Our target is a plasmid stabilization protein from Bacillota: MKYLLRYTPEAARDMMDVWDGVYEASKDYDTADKYVDELRELIADKKQFPFSGVMVKYRGLFTGFYAVRYKKYFAFYRVRGNNIEVVRIIMAKRDFMKILFGDAED

We start from this 65-residue minibinder: FNFDGLTKAERRHLIDVQQHKIPALIRLYRALVRDMGGHEPDIDRFKEDTLPHIKAEIAALRAGL

Structure prediction before any mutation:
């Protein structure tokens, strides 16, 4: 099966926030570019191996999301038909279950 | 934007930082579109949101020079 990659608007914004965060930490544009390029490549590899990510489970049940880790970040995606949809890119230290599945905090 | 406490040197530095972000984020946006096969309109928010916001920030910084 031939898989296509999608980024949700939230995931695209998350990727730009990764760039900003790496730039703020390193103060070097090339470092931020390279970091994001490597993260993008890791995500794009899922077009060949869509089920190679870590299954995200809640109480032992598969949530429908996979995770792939690059350094300080997880990229969360799901497989919908022939689409690999990246839904969020979140720092590993954060409570990603709340971000992915939590109710509105308001 | 509230930059009232910044010196002119601080303003020039922040303008330089923000100006260099623009081409980097354009490269990133184009790379994401390329990874998706060039057919994903749902990430047009960069053009309508992020880029105008950065440009407005630069203009506000310049007003204090």

The site is mostly helical, with a strand along one edge. In the middle, the target's M15, M16 and W19 offer a nonpolar surface to A24, L25 and L28 on the binder's first helix. Around them, binder K21, R27 and D35 form salt bridges with target D20, D33 and R40, respectively, while the second helix reaches target P9, R13 and M16. Every structure here is a model, and every outcome is computed from such models rather than measured.

We begin with D16P, in the binder's first helix, which is predicted to leave binding about the same. The aspartate only grazes target Y29, and the proline makes no lasting contact, so there seems little to lose. Binder K21 picks up target Y23, but the starting design remains the running best.

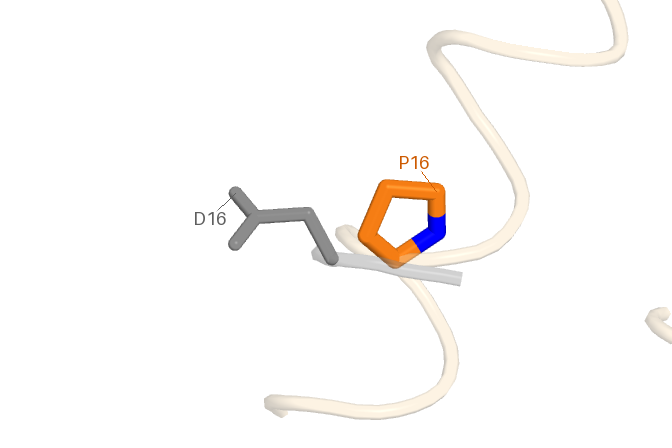
D16P, with the old side chain in gray and the new in orange; target residues, blue in these close-ups, are too distant to appear here. The close-ups each come from a single predicted structure, whose polar contacts are dashed; the discussion ignores those that don't recur across predictions.

Next we pair L28W with A31E, both in the first helix, and the calculation strongly disfavors them. Originally, L28 nestles against target M15, M16 and V36, and A31 against target R40. The variant cannot be placed reliably on the target. Tryptophan may be too bulky for the leucine's space, though we cannot separate the two changes.

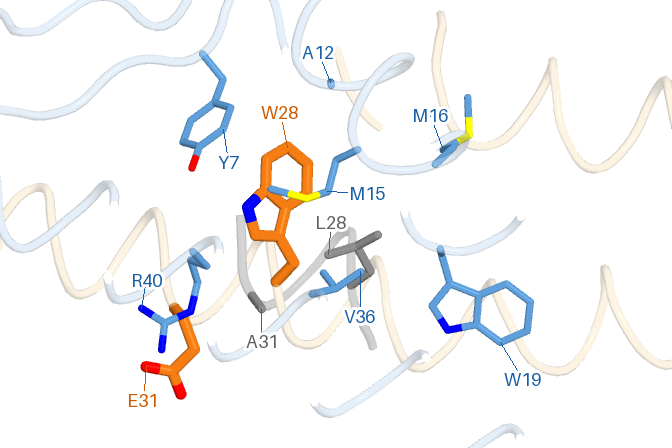
L28W and A31E, with target M15, M16, W19, V36 and R40.

Combining V17I with K21E gives a large predicted loss. In the running best, V17 touches target Y23, while K21 lies along target W19 and pairs with D20. The variant has no trustworthy pose to inspect. Putting glutamate beside an aspartate could turn attraction into repulsion, but the isoleucine may also contribute.

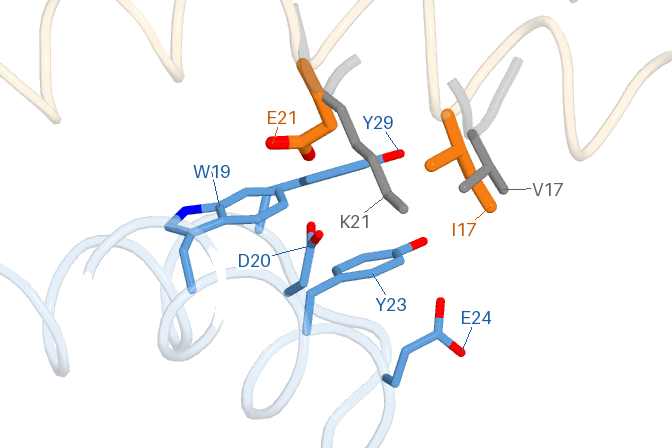
V17I and K21E, laid onto the earlier design's pose, with target W19, D20, Y23 and Y29.

R27H in the first helix, with T50D in the second, is expected to reduce affinity. The arginine's salt bridge to target D33 gives way to a glancing contact between histidine and target D37. Position 50 trades a hydrogen bond to target R13 for packing against M16. Either lost polar interaction could account for the result.

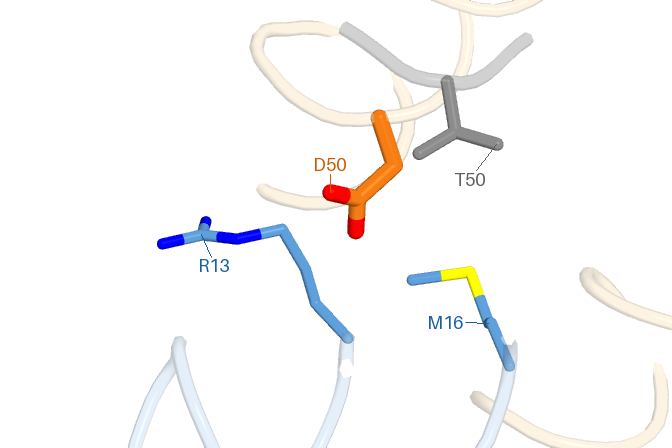
T50D beside target R13 and M16.

Now take D35E, late in the first helix, which is predicted to impair binding. Glutamate keeps the salt bridge to target R40 and also packs against it, but binder M36 loses target L5. Perhaps this design cannot take the extra methylene without disturbing a neighbor.

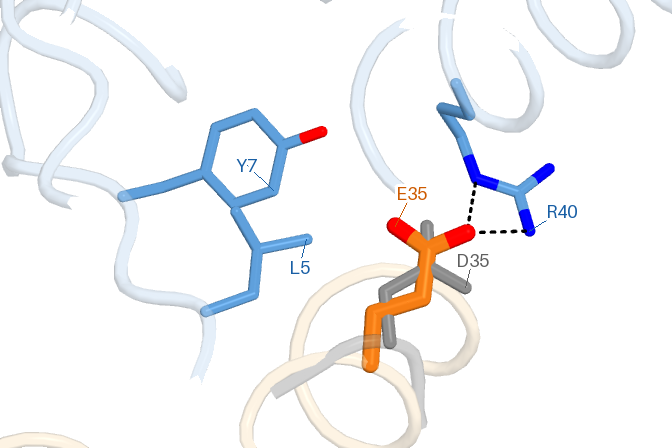
D35E with target L5, Y7 and R40.

At the same position, D35N is computed to be highly unfavorable. Asparagine is about the size of aspartate but lacks the charge that pairs with target R40, and the model finds no dependable placement for the binder. That suggests the negative charge matters here.

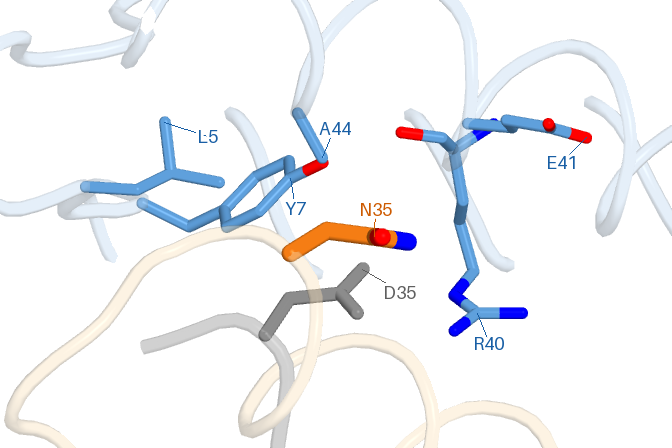
D35N, superimposed on the earlier design's pose, near target L5, R40 and A44.

K21H brings a predicted loss. Histidine retains target W19 and adds the target's Y23 and Y29, but the salt bridge to target D20 becomes a hydrogen bond. Apparently the extra aromatic contacts do not make up for a full charge pair.

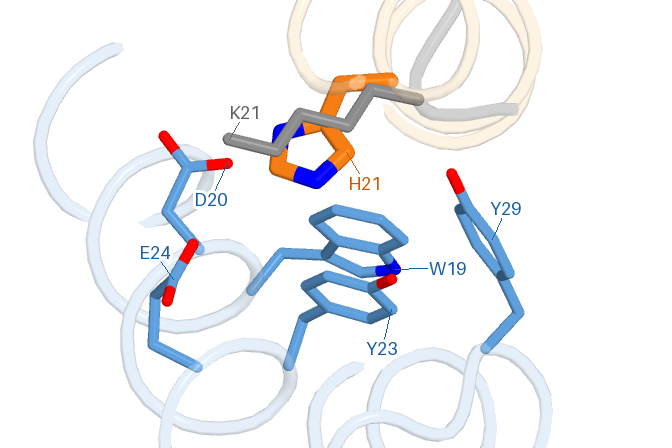
K21H among target W19, D20, Y23 and Y29.

Together, K21Y and A31N are expected to reduce affinity sharply. The original residues meet target W19, D20 and R40, but the new complex is too uncertain for us to read its contacts. Losing the lysine's charge is a plausible cause, as is crowding where the small alanine sits.

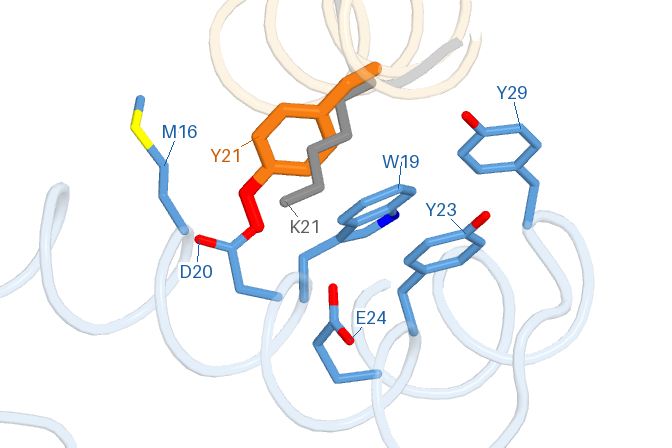
K21Y with target M16, W19, D20 and Y23.

The calculation disfavors L25I with L32F, both in the first helix. Isoleucine still meets target M16, and phenylalanine keeps the leucine's target partners, Y7, A12, M15 and R40. Binder D16 even gains a hydrogen bond to target Y29, so the contacts do not explain this result.

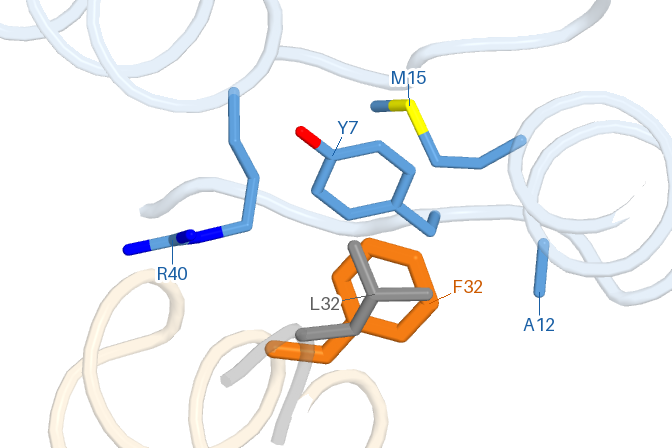
L32F among target Y7, A12, M15 and R40.

D35F, together with E40F in the binder's loop, is predicted to impair binding severely. These changes remove the acid that pairs with target R40 and another that just brushes target Y7, and no reliable pose emerges. The missing salt bridge is a likely factor, although either new ring could also be hard to fit.

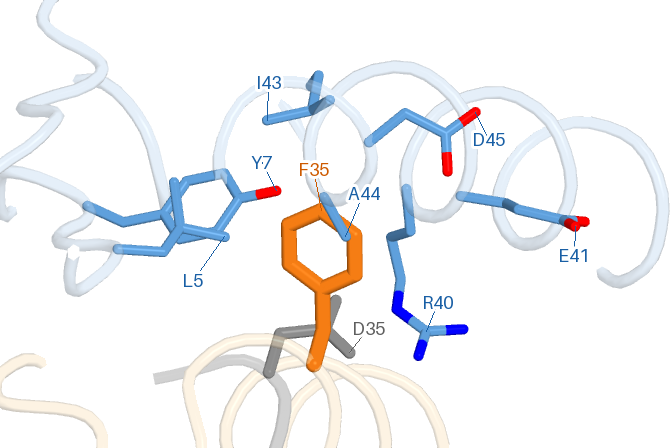
D35F, overlaid on the earlier design's pose, with target L5, Y7, R40 and A44.

Moving to the second helix, D42L is predicted to improve binding. The aspartate rests against target P9, whereas the leucine rests against target A12, which binder L32 gives up. Binder D35 also gains packing on target R40. Proline and alanine offer a carboxylate no charged partner, so a nonpolar side chain plausibly suits this patch better. We carry D42L forward in the new running best.

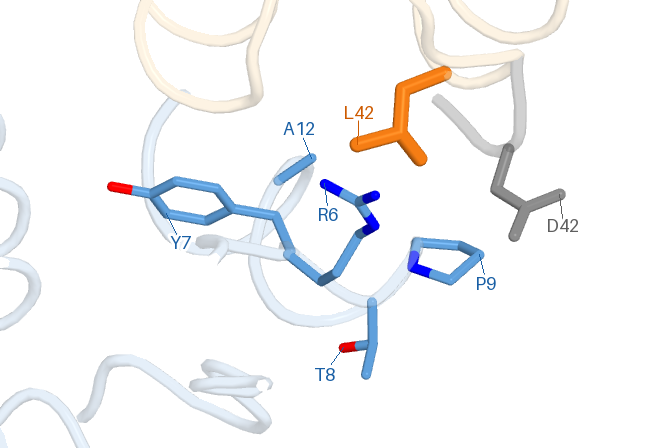
D42L near target Y7, T8, P9 and A12.

On this background, D35E produces a large predicted loss. Here D35 packs against target R40 and A44, forms the salt bridge, and has a backbone hydrogen bond with target K47. Glutamate keeps only the contacts to R40, and binder M36 loses its backbone hydrogen bond with target R6. The charge is unchanged, so the trouble probably lies in the fit.

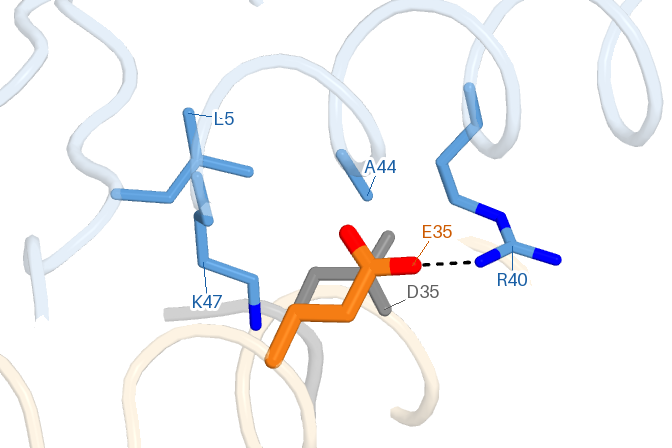
D35E with target L5, R40, A44 and K47.

Next door, M36G is computed to be unfavorable. Methionine lies across the target strand at L5, R6 and Y7, while glycine scarcely reaches L5. Binder L32 and D35 also stop packing against target R40. New hydrogen bonds to target Y29, at the other end of the site, seem not to compensate for uncovering the strand.

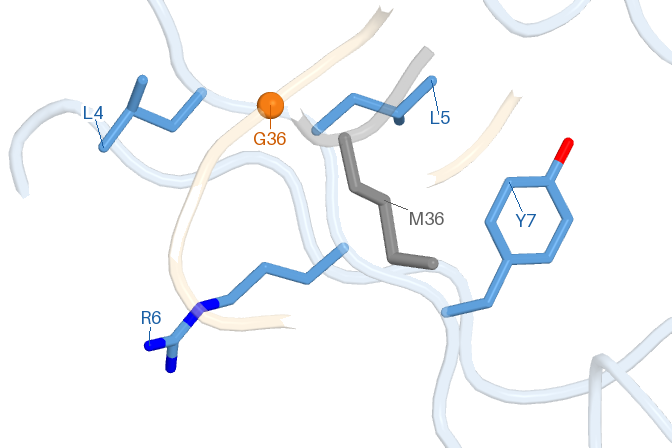
M36G alongside target L4, L5, R6 and Y7.

D35T is strongly disfavored by the calculation. In place of the aspartate's interactions with target R40, A44 and K47, threonine makes only faint contact with target L5 and K47. Being neutral, it cannot form the salt bridge, which again points to a need for an acid.

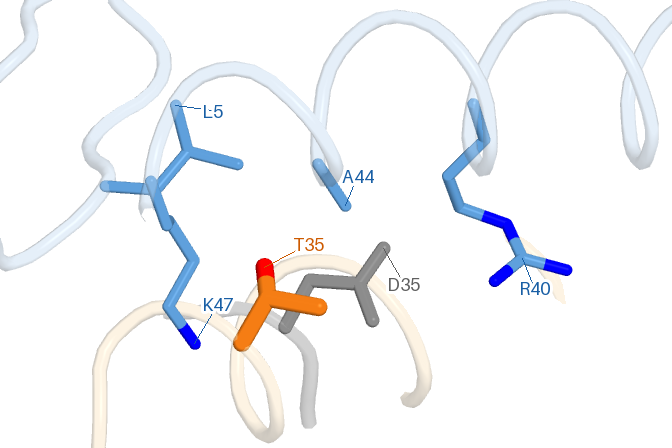
D35T near target L5, R40, A44 and K47.

Earlier in the first helix, H20M is expected to reduce affinity. Both side chains lean on target Y29, but binder V17 loses target Y23, while binder L32 regains target A12. The flat histidine ring may sit better among these aromatics, though the contacts give only weak evidence.

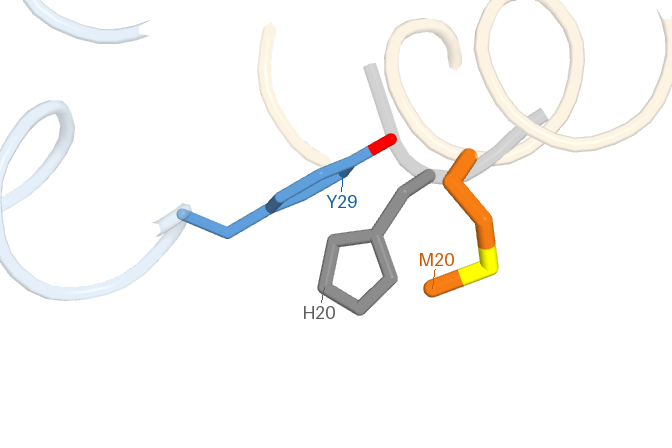
H20M beside target Y29.

For D35E with F46W, the predicted loss is large. Position 35 retains only its salt bridge to target R40, and binder M36 again loses its hydrogen bond with target R6. On the second helix, F46 packs against target M16, whereas tryptophan finds no stable partner. Since D35E alone fares badly on this background, we cannot tell what the tryptophan costs.

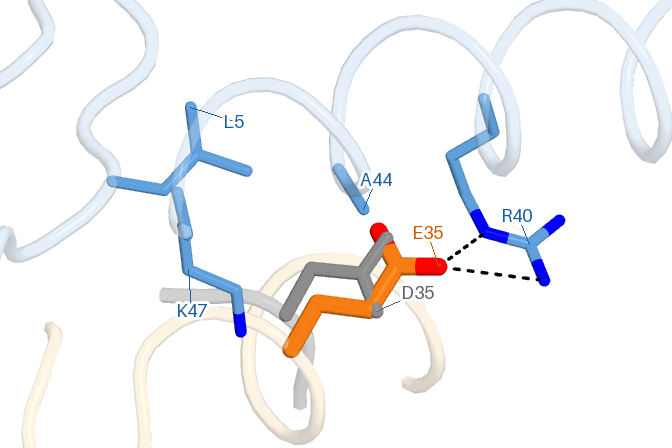
D35E and the target's L5, R40, A44 and K47.

K21V is predicted to impair binding greatly. Valine still touches target W19 but cannot pair with target D20, and farther along, binder D35 loses its packing on target R40. As with histidine, the inference is that this position needs the lysine's charged tip as well as its hydrocarbon stem.

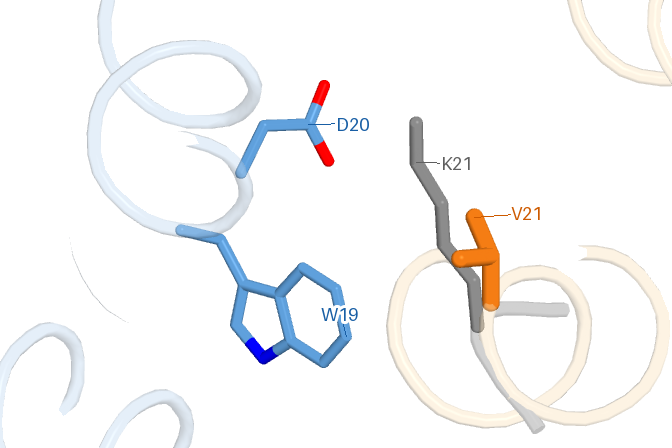
K21V with target W19 and D20.

Now we combine D35E with P52A, in the second helix, and the pair is expected to enhance affinity greatly. Glutamate keeps its packing and salt bridge with target R40 and trades target A44 and K47 for L5. Binder D16 and V17 gain hydrogen bonds to target Y29, and binder I43 meets target Y7, although binder L28, L32 and M36 each give up some packing.

Neither proline nor alanine at position 52 holds a contact with the target, yet P52A is all that separates this variant from the strongly disfavored D35E on the same background. Proline tends to bend a helix, so replacing it may let the binder settle in a way that accommodates glutamate. We have no variant with P52A alone. Both changes enter the running best.

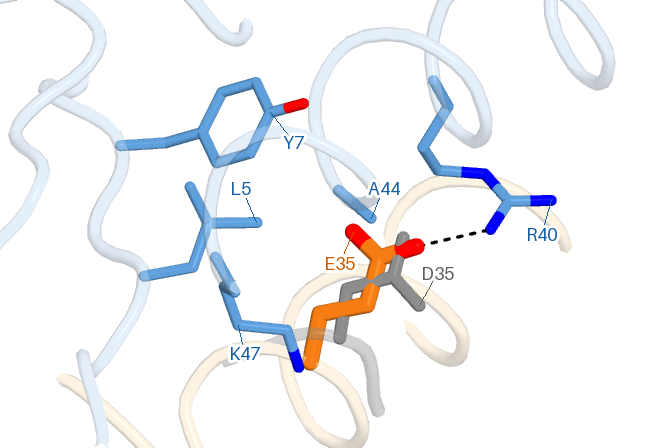
D35E among target L5, Y7, R40, A44 and K47.

The best design overall carries D35E, D42L and P52A. Its interface is modeled with confidence, and it shows a large predicted gain over the start.

Here is its sequence: FNFDGLTKAERRHLIDVQQHKIPALIRLYRALVREMGGHEPLIDRFKEDTLAHIKAEIAALRAGL

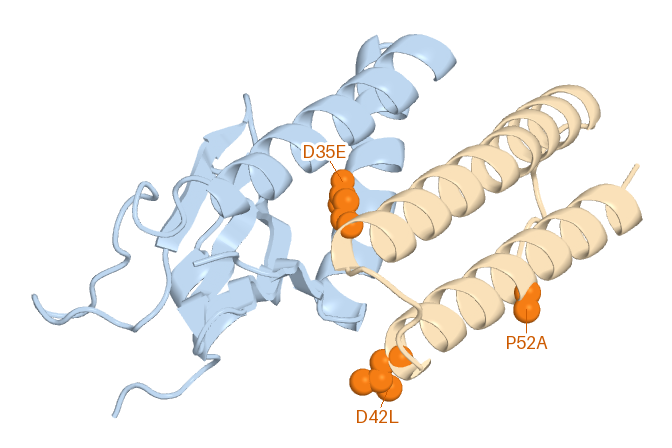
The whole final complex, with the target in pale blue, the binder in pale orange and the side chains that differ from the start as orange spheres.

So what does this target want from a binder? The predictions favor a helix with a nonpolar center, where binder A24, L25, L28 and L32 cover target W19, M16, M15 and Y7. At one end, binder V17 and H20 meet the target's aromatic residues around Y29, and at the other, the long side chain of binder M36 reaches the target strand. The second helix adds nonpolar L42, I43 and F46, with leucine preferred to aspartate near target P9 and A12.

Around that center, the predictions favor complementary charges: lysine at binder position 21 for target D20, an acid at 35 for target R40 and, less certainly, arginine at 27 for target D33. The acid's length depends on context, since glutamate is favored only in the company of alanine at 52. The calculations argue against neutral residues at 21 or 35, glycine at 36 and methionine at 20. Larger aromatics at 28, 32 and 46 also deserve caution, though each appears only alongside another change.